User: The target is the Immunity protein 30 domain-containing protein from Bhargavaea.

Target sequence: MSPARSKLIDYEKLPDIISTAELNKLFKEVLELYQQKVYKSHEFLEILFELASRQALTYEILAPEIKSEIDKELCELWNTETYDEVDANLSIVLMLGLENCFEKIKKSLDEDQMSPEIRLEIEQAIKEAGDNISDPYWGMKE

Starting minibinder: MNELVRELEALLEAADGRPSSRYRRRADRLIRQMQRAVETGGDEEQIAAYEEQIRELMRLIRKAMQ

A model of the two together, with the target as the first chain:
């Protein structure tokens, strides 16, 4: 068992309802550990999914500096080869409103070869976001 | 409370695996969160937060099926 796997279990056990201030600290911690190579990319995506899911329940936007760092890391991680990584990356991008990564994702439809299943996931995410990627809560205001 | 969960479950069954795994994963998570909150006496604000997320997810699933 690697240390990175045991840390994934800890994040899954977080309370569902935690403040944006606490989430900012958690996102920052995870970013630092990833940059220090503690997590592999798939582990990082799994942890970000757990944190982003909790951020979505706050109905608040993540602090701009932390959001920008996550956006940059997901841009660098983006690839169209593995369905599970595409699915996780898209989920996080939509939940956190990661504008730069979303633009890179849209460009990959024209630049990358990909499976039909991955293409459909990206196209569905584009349809879901519409013009409102920067406001992940826009659909709940109707 | 169980009415929204029942509606979501019915929608997932009608979709027959056609919504992306992203929506199914979110649905499974929300169903578990709601059931746990009801069973452990979660407060009204916690339950309302899950309910809003369930309504949005159903809207997204219906849109994806068009």
């Amino acid at each position: 068992m690697s240390p990175a796997r045991s840390k994934l279990i800890d994040y899954e056990k977080l309370p569902d309802i935690i403040s944006t201030a606490e989430l900012n600290k958690l996102f920052k911690e995870v970013l630092e550990l990833y940059q220090q190579k503690v997590y592999k990319s798939h582990e990082f995506l799994e942890i970000l999914f757990e944190l982003a899911s909790r951020q979505a329940l706050t109905y608040e936007i993540l602090a701009p500096e932390i959001k920008s760092e996550i956006d940059k890391e997901l841009c660098e991680l983006w690839n169209t080869e593995t369905y599970d990584e595409v699915d996780a990356n898209l989920s996080i991008v939509l939940m956190l409103g990661l504008e730069n990564c979303f633009e890179k994702i849209k460009k990959s439809l024209d630049e990358d070869q990909m499976s039909p299943e991955i293409r459909l996931e990206i196209e569905q995410a584009i349809k879901e976001a519409g013009d409102n990627i920067s406001d992940p809560y826009w659909g709940m205001k109707e | 409370m169980n009415e929204l969960v029942r509606e979501l479950e019915a929608l997932l069954e009608a979709a027959d695996g056609r919504p992306s795994s992203r929506y199914r994963r979110r649905a499974d998570r929300l169903i578990r969160q709601m059931q746990r909150a009801v069973e452990t006496g979660g407060d009204e604000e916690q339950i309302a937060a899950y309910e809003e997320q369930i309504r949005e997810l159903m809207r997204l699933i219906r849109k994806a099926m068009q």

Model: The structures and binding effects here are a model's predictions, presumably sensible but not measured.

User: What does p.Gln46Met do in the binder's third helix?

Model: It is predicted to be damaging. Binder Gln46 rests against target Ile17, but the mutant cannot be placed reliably on the target, so the cause is unclear. The starting design stays.

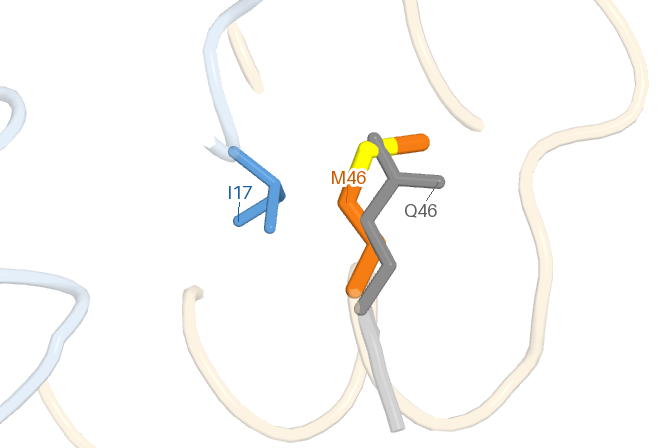
p.Gln46Met near target Ile17, with the old side chain gray, the new one orange and target residues blue. Dashes in these pictures mark polar contacts in a single prediction; the description keeps to bonds found in a majority of the models.

User: And p.Gln33Lys, in the second helix?

Model: Predicted affinity falls, and the mutation is dropped. Binder Gln33 hydrogen-bonds to target Asp16. Lysine loses that bond and brings its positive charge near target Arg54, which probably repels it.

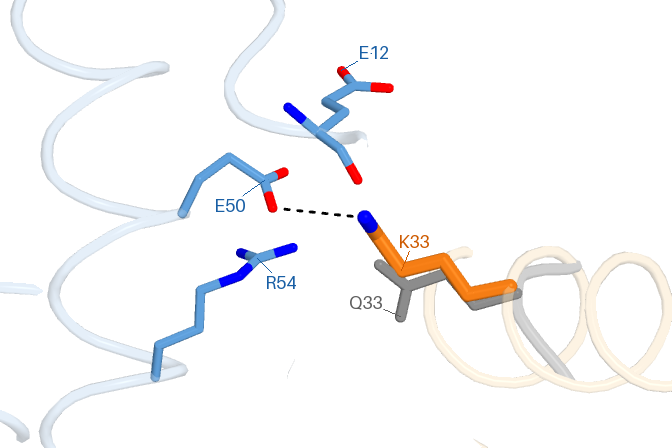
p.Gln33Lys with target Glu12, Glu50 and Arg54, the old binder overlaid on the new pose.

User: What about p.Ser20Lys with p.Leu60Met?

Model: The pair is expected to reduce affinity and is discarded. Binder Ser20, in a loop, hydrogen-bonds to target Glu121, while Leu60 in the third helix touches target Glu128. The mutant's placement is uncertain, and neither mutation can be singled out.

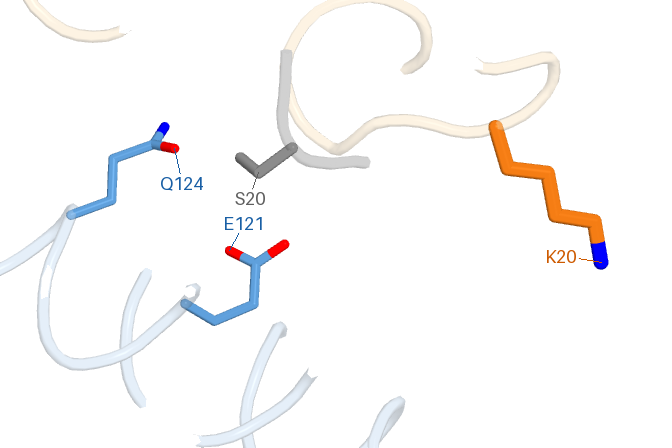
p.Ser20Lys with target Glu121 and Gln124, the variant overlaid on the earlier pose.

User: How does p.Ser21Thr fare with p.Gln46Met?

Model: This variant is predicted to bind worse, so the start remains the best design so far. Binder Thr21, early in the second helix, keeps serine's hydrogen bond to target Tyr83, and Met46 still meets target Ile17. Binder Gln53 loses its packing against target Tyr59, but the contacts explain little.

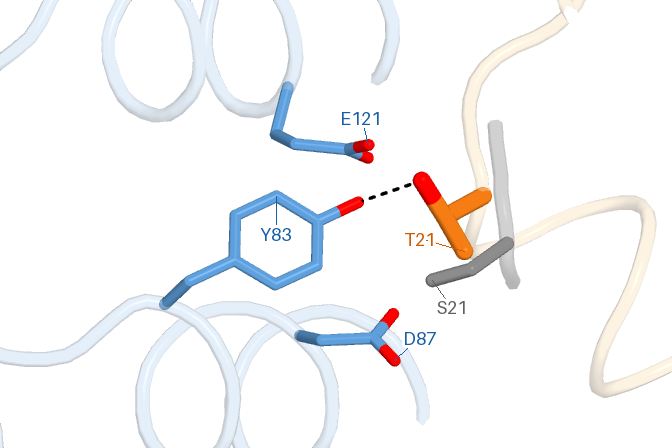
p.Ser21Thr with target Tyr83, Asp87 and Glu121.

User: And p.Arg29Trp with p.Gln46Met?

Model: Predicted affinity rises, making this the best design so far. In the binder's second helix, Arg29 forms a salt bridge with target Glu50 but sits near the positive target Arg54. Tryptophan hydrogen-bonds to Glu50 and lies against target Phe49, Ser53, Arg54 and Leu57, plausibly replacing repulsion with broad packing. Binder Met46 touches target Asp16 and Ile17. Since it is predicted to be damaging alone, tryptophan is the likelier contributor, though both carry forward.

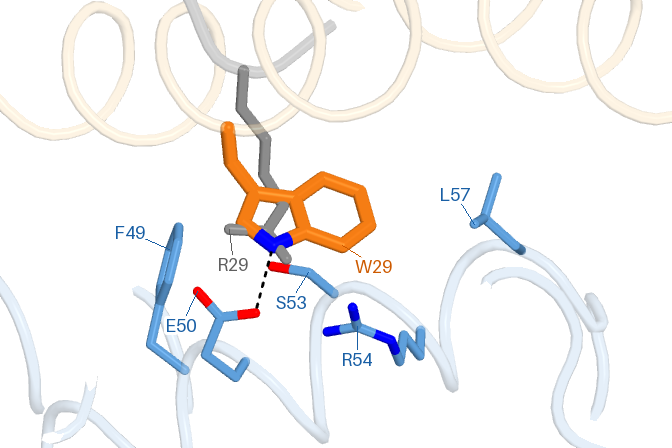
p.Arg29Trp with target Phe49, Glu50, Ser53, Arg54 and Leu57.

User: What happens with p.Arg22Ala, in the second helix?

Model: It is predicted to diminish binding, so arginine stays. Binder Arg22 lies along target Asp87, Leu90, Ser91 and Ala125 and pairs with target Glu128. Alanine reaches only Ser91, and binder Ser20 and Ser21 lose hydrogen bonds too, suggesting that the patch loosens in this design.

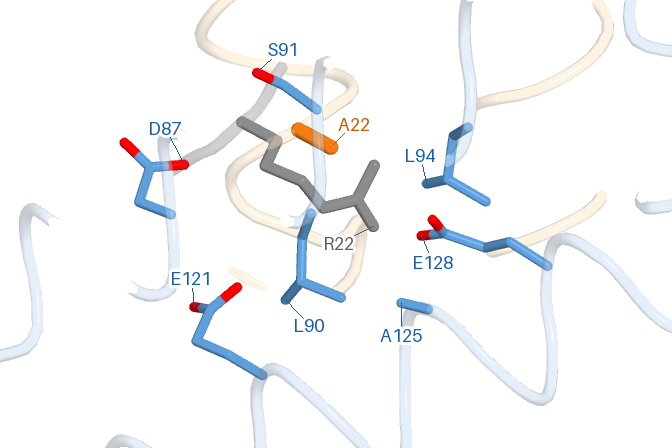
p.Arg22Ala with target residues including Leu90, Ser91 and Glu128.

User: What about p.Tyr50Leu with p.Glu56Asp, both in the third helix?

Model: They are predicted to boost binding greatly, and both join the best design so far. Binder Leu50 keeps tyrosine's contact with target Leu57. Binder Asp56 keeps target Met140 and adds packing and a hydrogen bond with target Tyr59. Smaller side chains may seat the helix better, but this step cannot divide the credit.

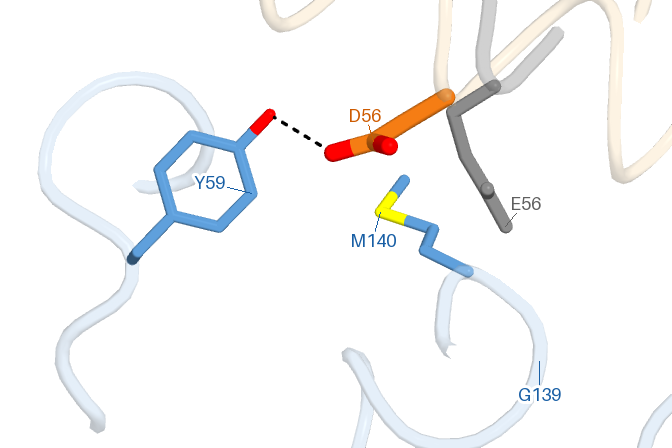
p.Glu56Asp with target Tyr59, Gly139 and Met140.

User: And p.Arg22Ala with p.Met46Thr?

Model: The combination is predicted to be tolerated, but is not adopted. Binder Ala22 gives up salt bridges to target Glu121 and Glu128 while keeping a backbone hydrogen bond to target Asp87. Binder Ser20 now bonds to Glu128, perhaps compensating. Binder Thr46 touches target Asp16, as methionine does.

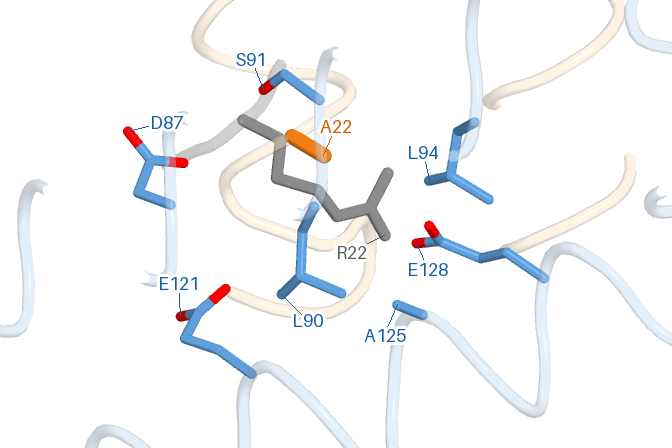
p.Arg22Ala with target residues including Asp87, Glu121 and Glu128.

User: What does p.Pro19Ile do in the loop before the second helix?

Model: It is predicted to be advantageous and is carried forward. Both side chains only graze target Gln124, but binder Ser20 regains its hydrogen bond to target Glu121. Removing proline's rigid ring may let the loop settle differently.

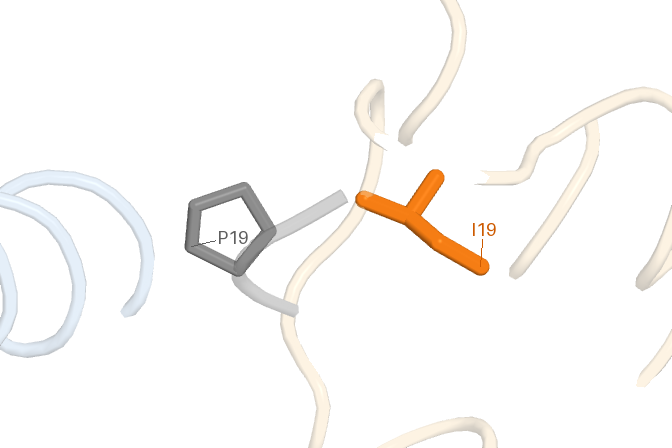
p.Pro19Ile, the old binder overlaid on the new pose, with no target residue close enough to draw.

User: How about p.Ser21Asp with p.Arg22Ala?

Model: Predicted affinity holds about level, and neither is kept. Binder Asp21 retains the hydrogen bond to target Tyr83, loses that to target Asp87 and sits near the negative target Glu121. Binder Ala22 forfeits arginine's salt bridges. New contacts from the binder's loop to target Gln124 and Ala125 may offset these costs.

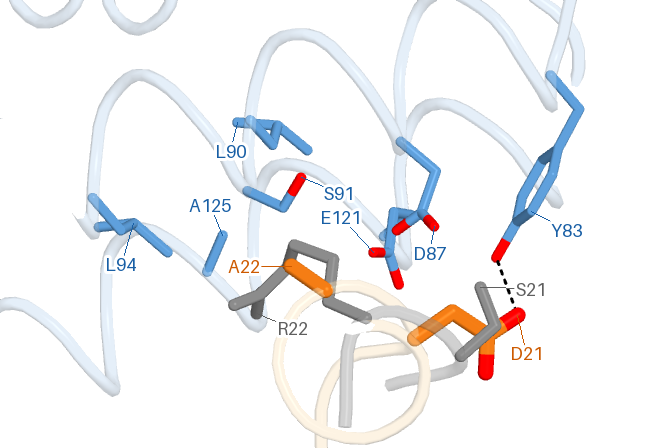
p.Ser21Asp and p.Arg22Ala with target residues including Tyr83, Asp87 and Glu121.

User: And p.Gln53His, in the third helix?

Model: It is predicted to be tolerated, without displacing the best design so far. Histidine loses glutamine's hydrogen bond to the backbone of target Ala56, still bonds to target Tyr59 and adds packing against target Tyr59 and Met140. This looks like an even trade.

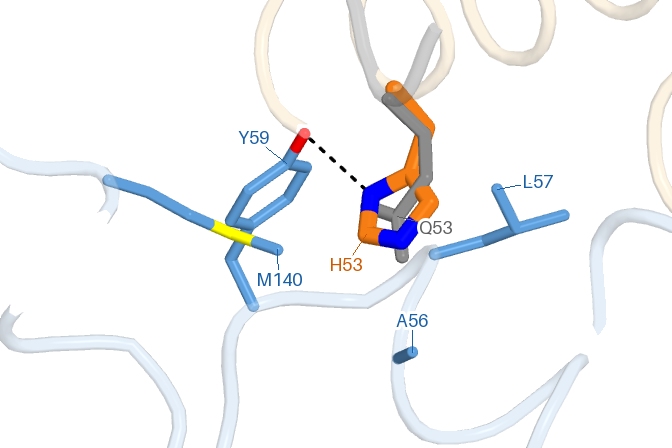
p.Gln53His with target Ala56, Leu57, Tyr59 and Met140.

User: What if p.Tyr23Arg accompanies p.Gln53His?

Model: That is expected to reduce affinity, so both are left behind. Binder His53 behaves as it does alone, which points to position 23 in the second helix. There, arginine replaces tyrosine's hydrogen bond to target Glu128 with a salt bridge, while neighboring contacts rearrange. Another positive charge beside binder Arg22 may suit this spot less than an aromatic ring.

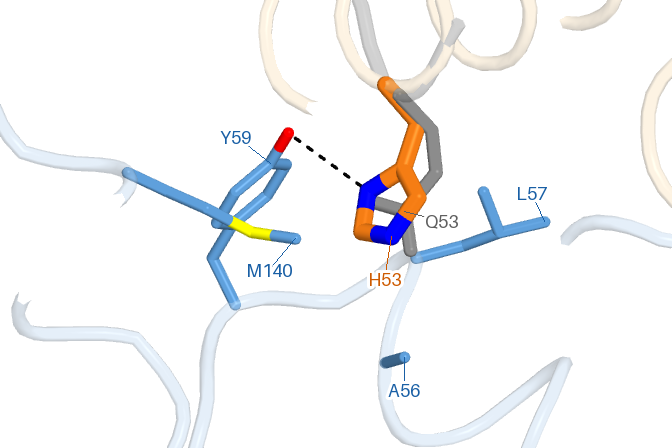
p.Gln53His beside target Ala56, Leu57, Tyr59 and Met140.

User: And p.Gln33Arg with p.Gln53His?

Model: Predicted binding is about unchanged, and neither is adopted. Binder His53 repeats its trade. Binder Arg33 approaches target Arg54, as lysine does, but also forms a salt bridge with target Asp16 and hydrogen-bonds to the backbone of target Glu12 and Leu14, possibly balancing the repulsion.

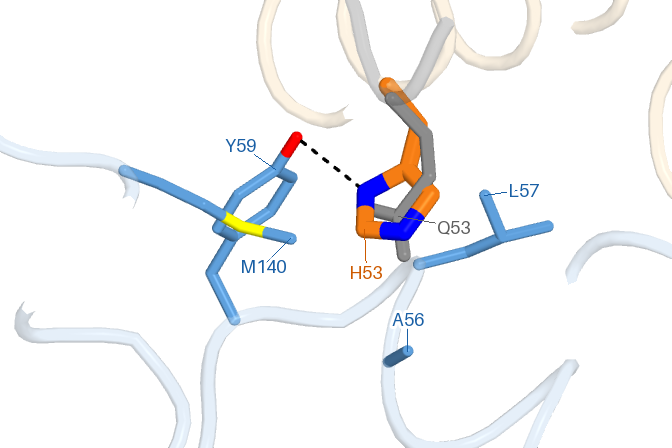
p.Gln53His among target Ala56, Leu57, Tyr59 and Met140.

User: What about p.Arg22Ala with p.Gln33Arg?

Model: This pair is predicted to bind about as well, so the best design so far stands. Binder Ala22 touches only target Ser91, while Arg33 again pairs with target Asp16. That pairing, or new loop contacts with target Gln124 and Ala125, may cover the loss.

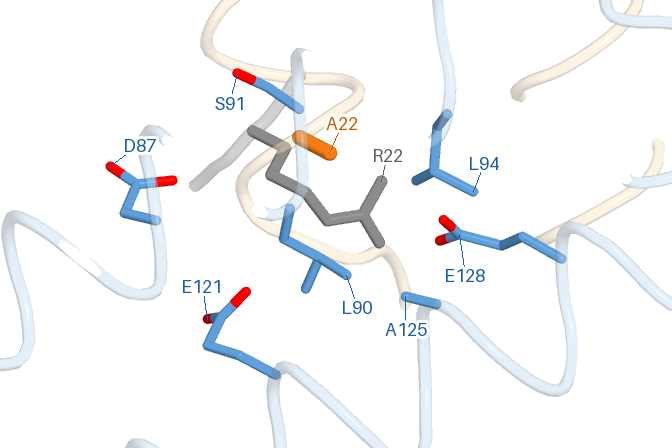
p.Arg22Ala with target residues including Ser91, Ala125 and Glu128.

User: How do p.Glu52Lys and p.Asp56Gly fare in the third helix?

Model: They are predicted to be tolerated, but are not kept. Binder Lys52 preserves packing and a backbone hydrogen bond with target Tyr59, neither of which requires a negative charge. Binder Gly56 loses aspartate's hold on Tyr59. New packing of binder Gln53 against target Met140, and binder Arg59 against target Lys141, may compensate.

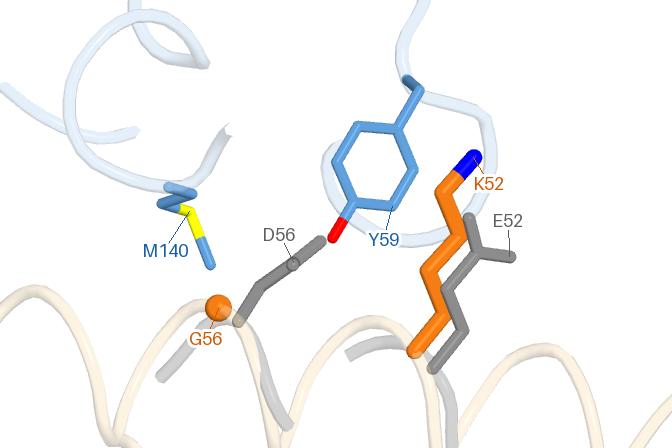
p.Glu52Lys and p.Asp56Gly with target Tyr59 and Met140.

User: And p.Lys63Glu, near the end of that helix?

Model: Predicted affinity falls, so lysine stays. Binder Lys63 donates a hydrogen bond to the backbone of target Gly139. Glutamate cannot do so and finds no lasting partner, which probably explains the drop.

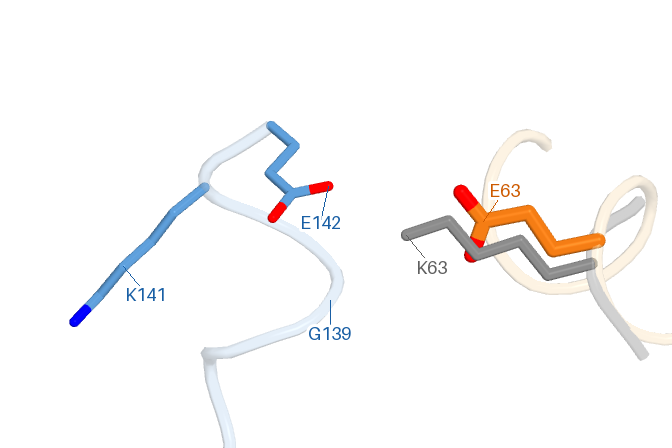
p.Lys63Glu with target Gly139, Lys141 and Glu142.

User: Which design comes out best overall?

Model: The one carrying p.Pro19Ile, p.Arg29Trp, p.Gln46Met, p.Tyr50Leu and p.Glu56Asp. It is predicted to bind far better than the start, with a confidently modelled interface.

Final sequence: MNELVRELEALLEAADGRISSRYRRRADWLIRQMQRAVETGGDEEMIAALEEQIRDLMRLIRKAMQ

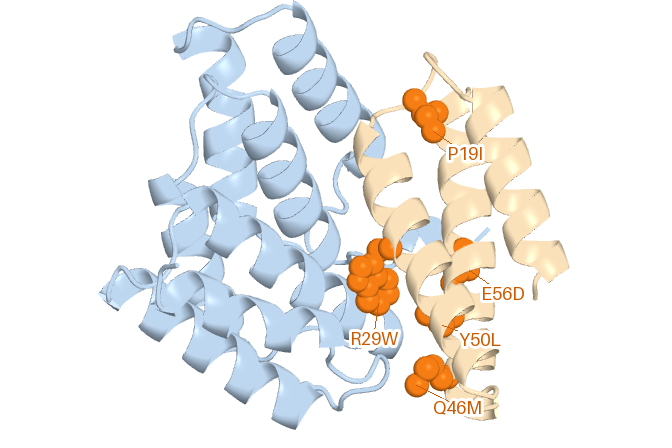
The final complex, with the target pale blue, the binder pale orange and the mutated side chains as orange spheres.

User: What does this target want from a binder?

Model: On the binder's second helix, the predictions favor a large aromatic at 29, covering target Phe49, Ser53, Arg54 and Leu57 while bonding to Glu50. They favor hydrogen-bond donors and positive charges, supplied by binder Ser20, Ser21, Arg22, Tyr23 and Arg25, against the acidic target Asp87, Glu121 and Glu128. Arginine is the safer choice at 22, although alanine is tolerated in later combinations. In the adjoining loop, isoleucine is preferred to proline at 19.

On the third helix, they favor binder Leu50 and Asp56 together, against target Leu57, Tyr59 and Met140, though glycine at 56 is tolerated alongside Lys52. Binder position 53 suits glutamine or histidine, which can both pack and hydrogen-bond, and 63 suits a donor for the target's backbone.

The predictions argue against glutamate at binder position 63, probably against arginine at 23 despite its salt bridge, and against positive charge near target Arg54 without compensating bonds.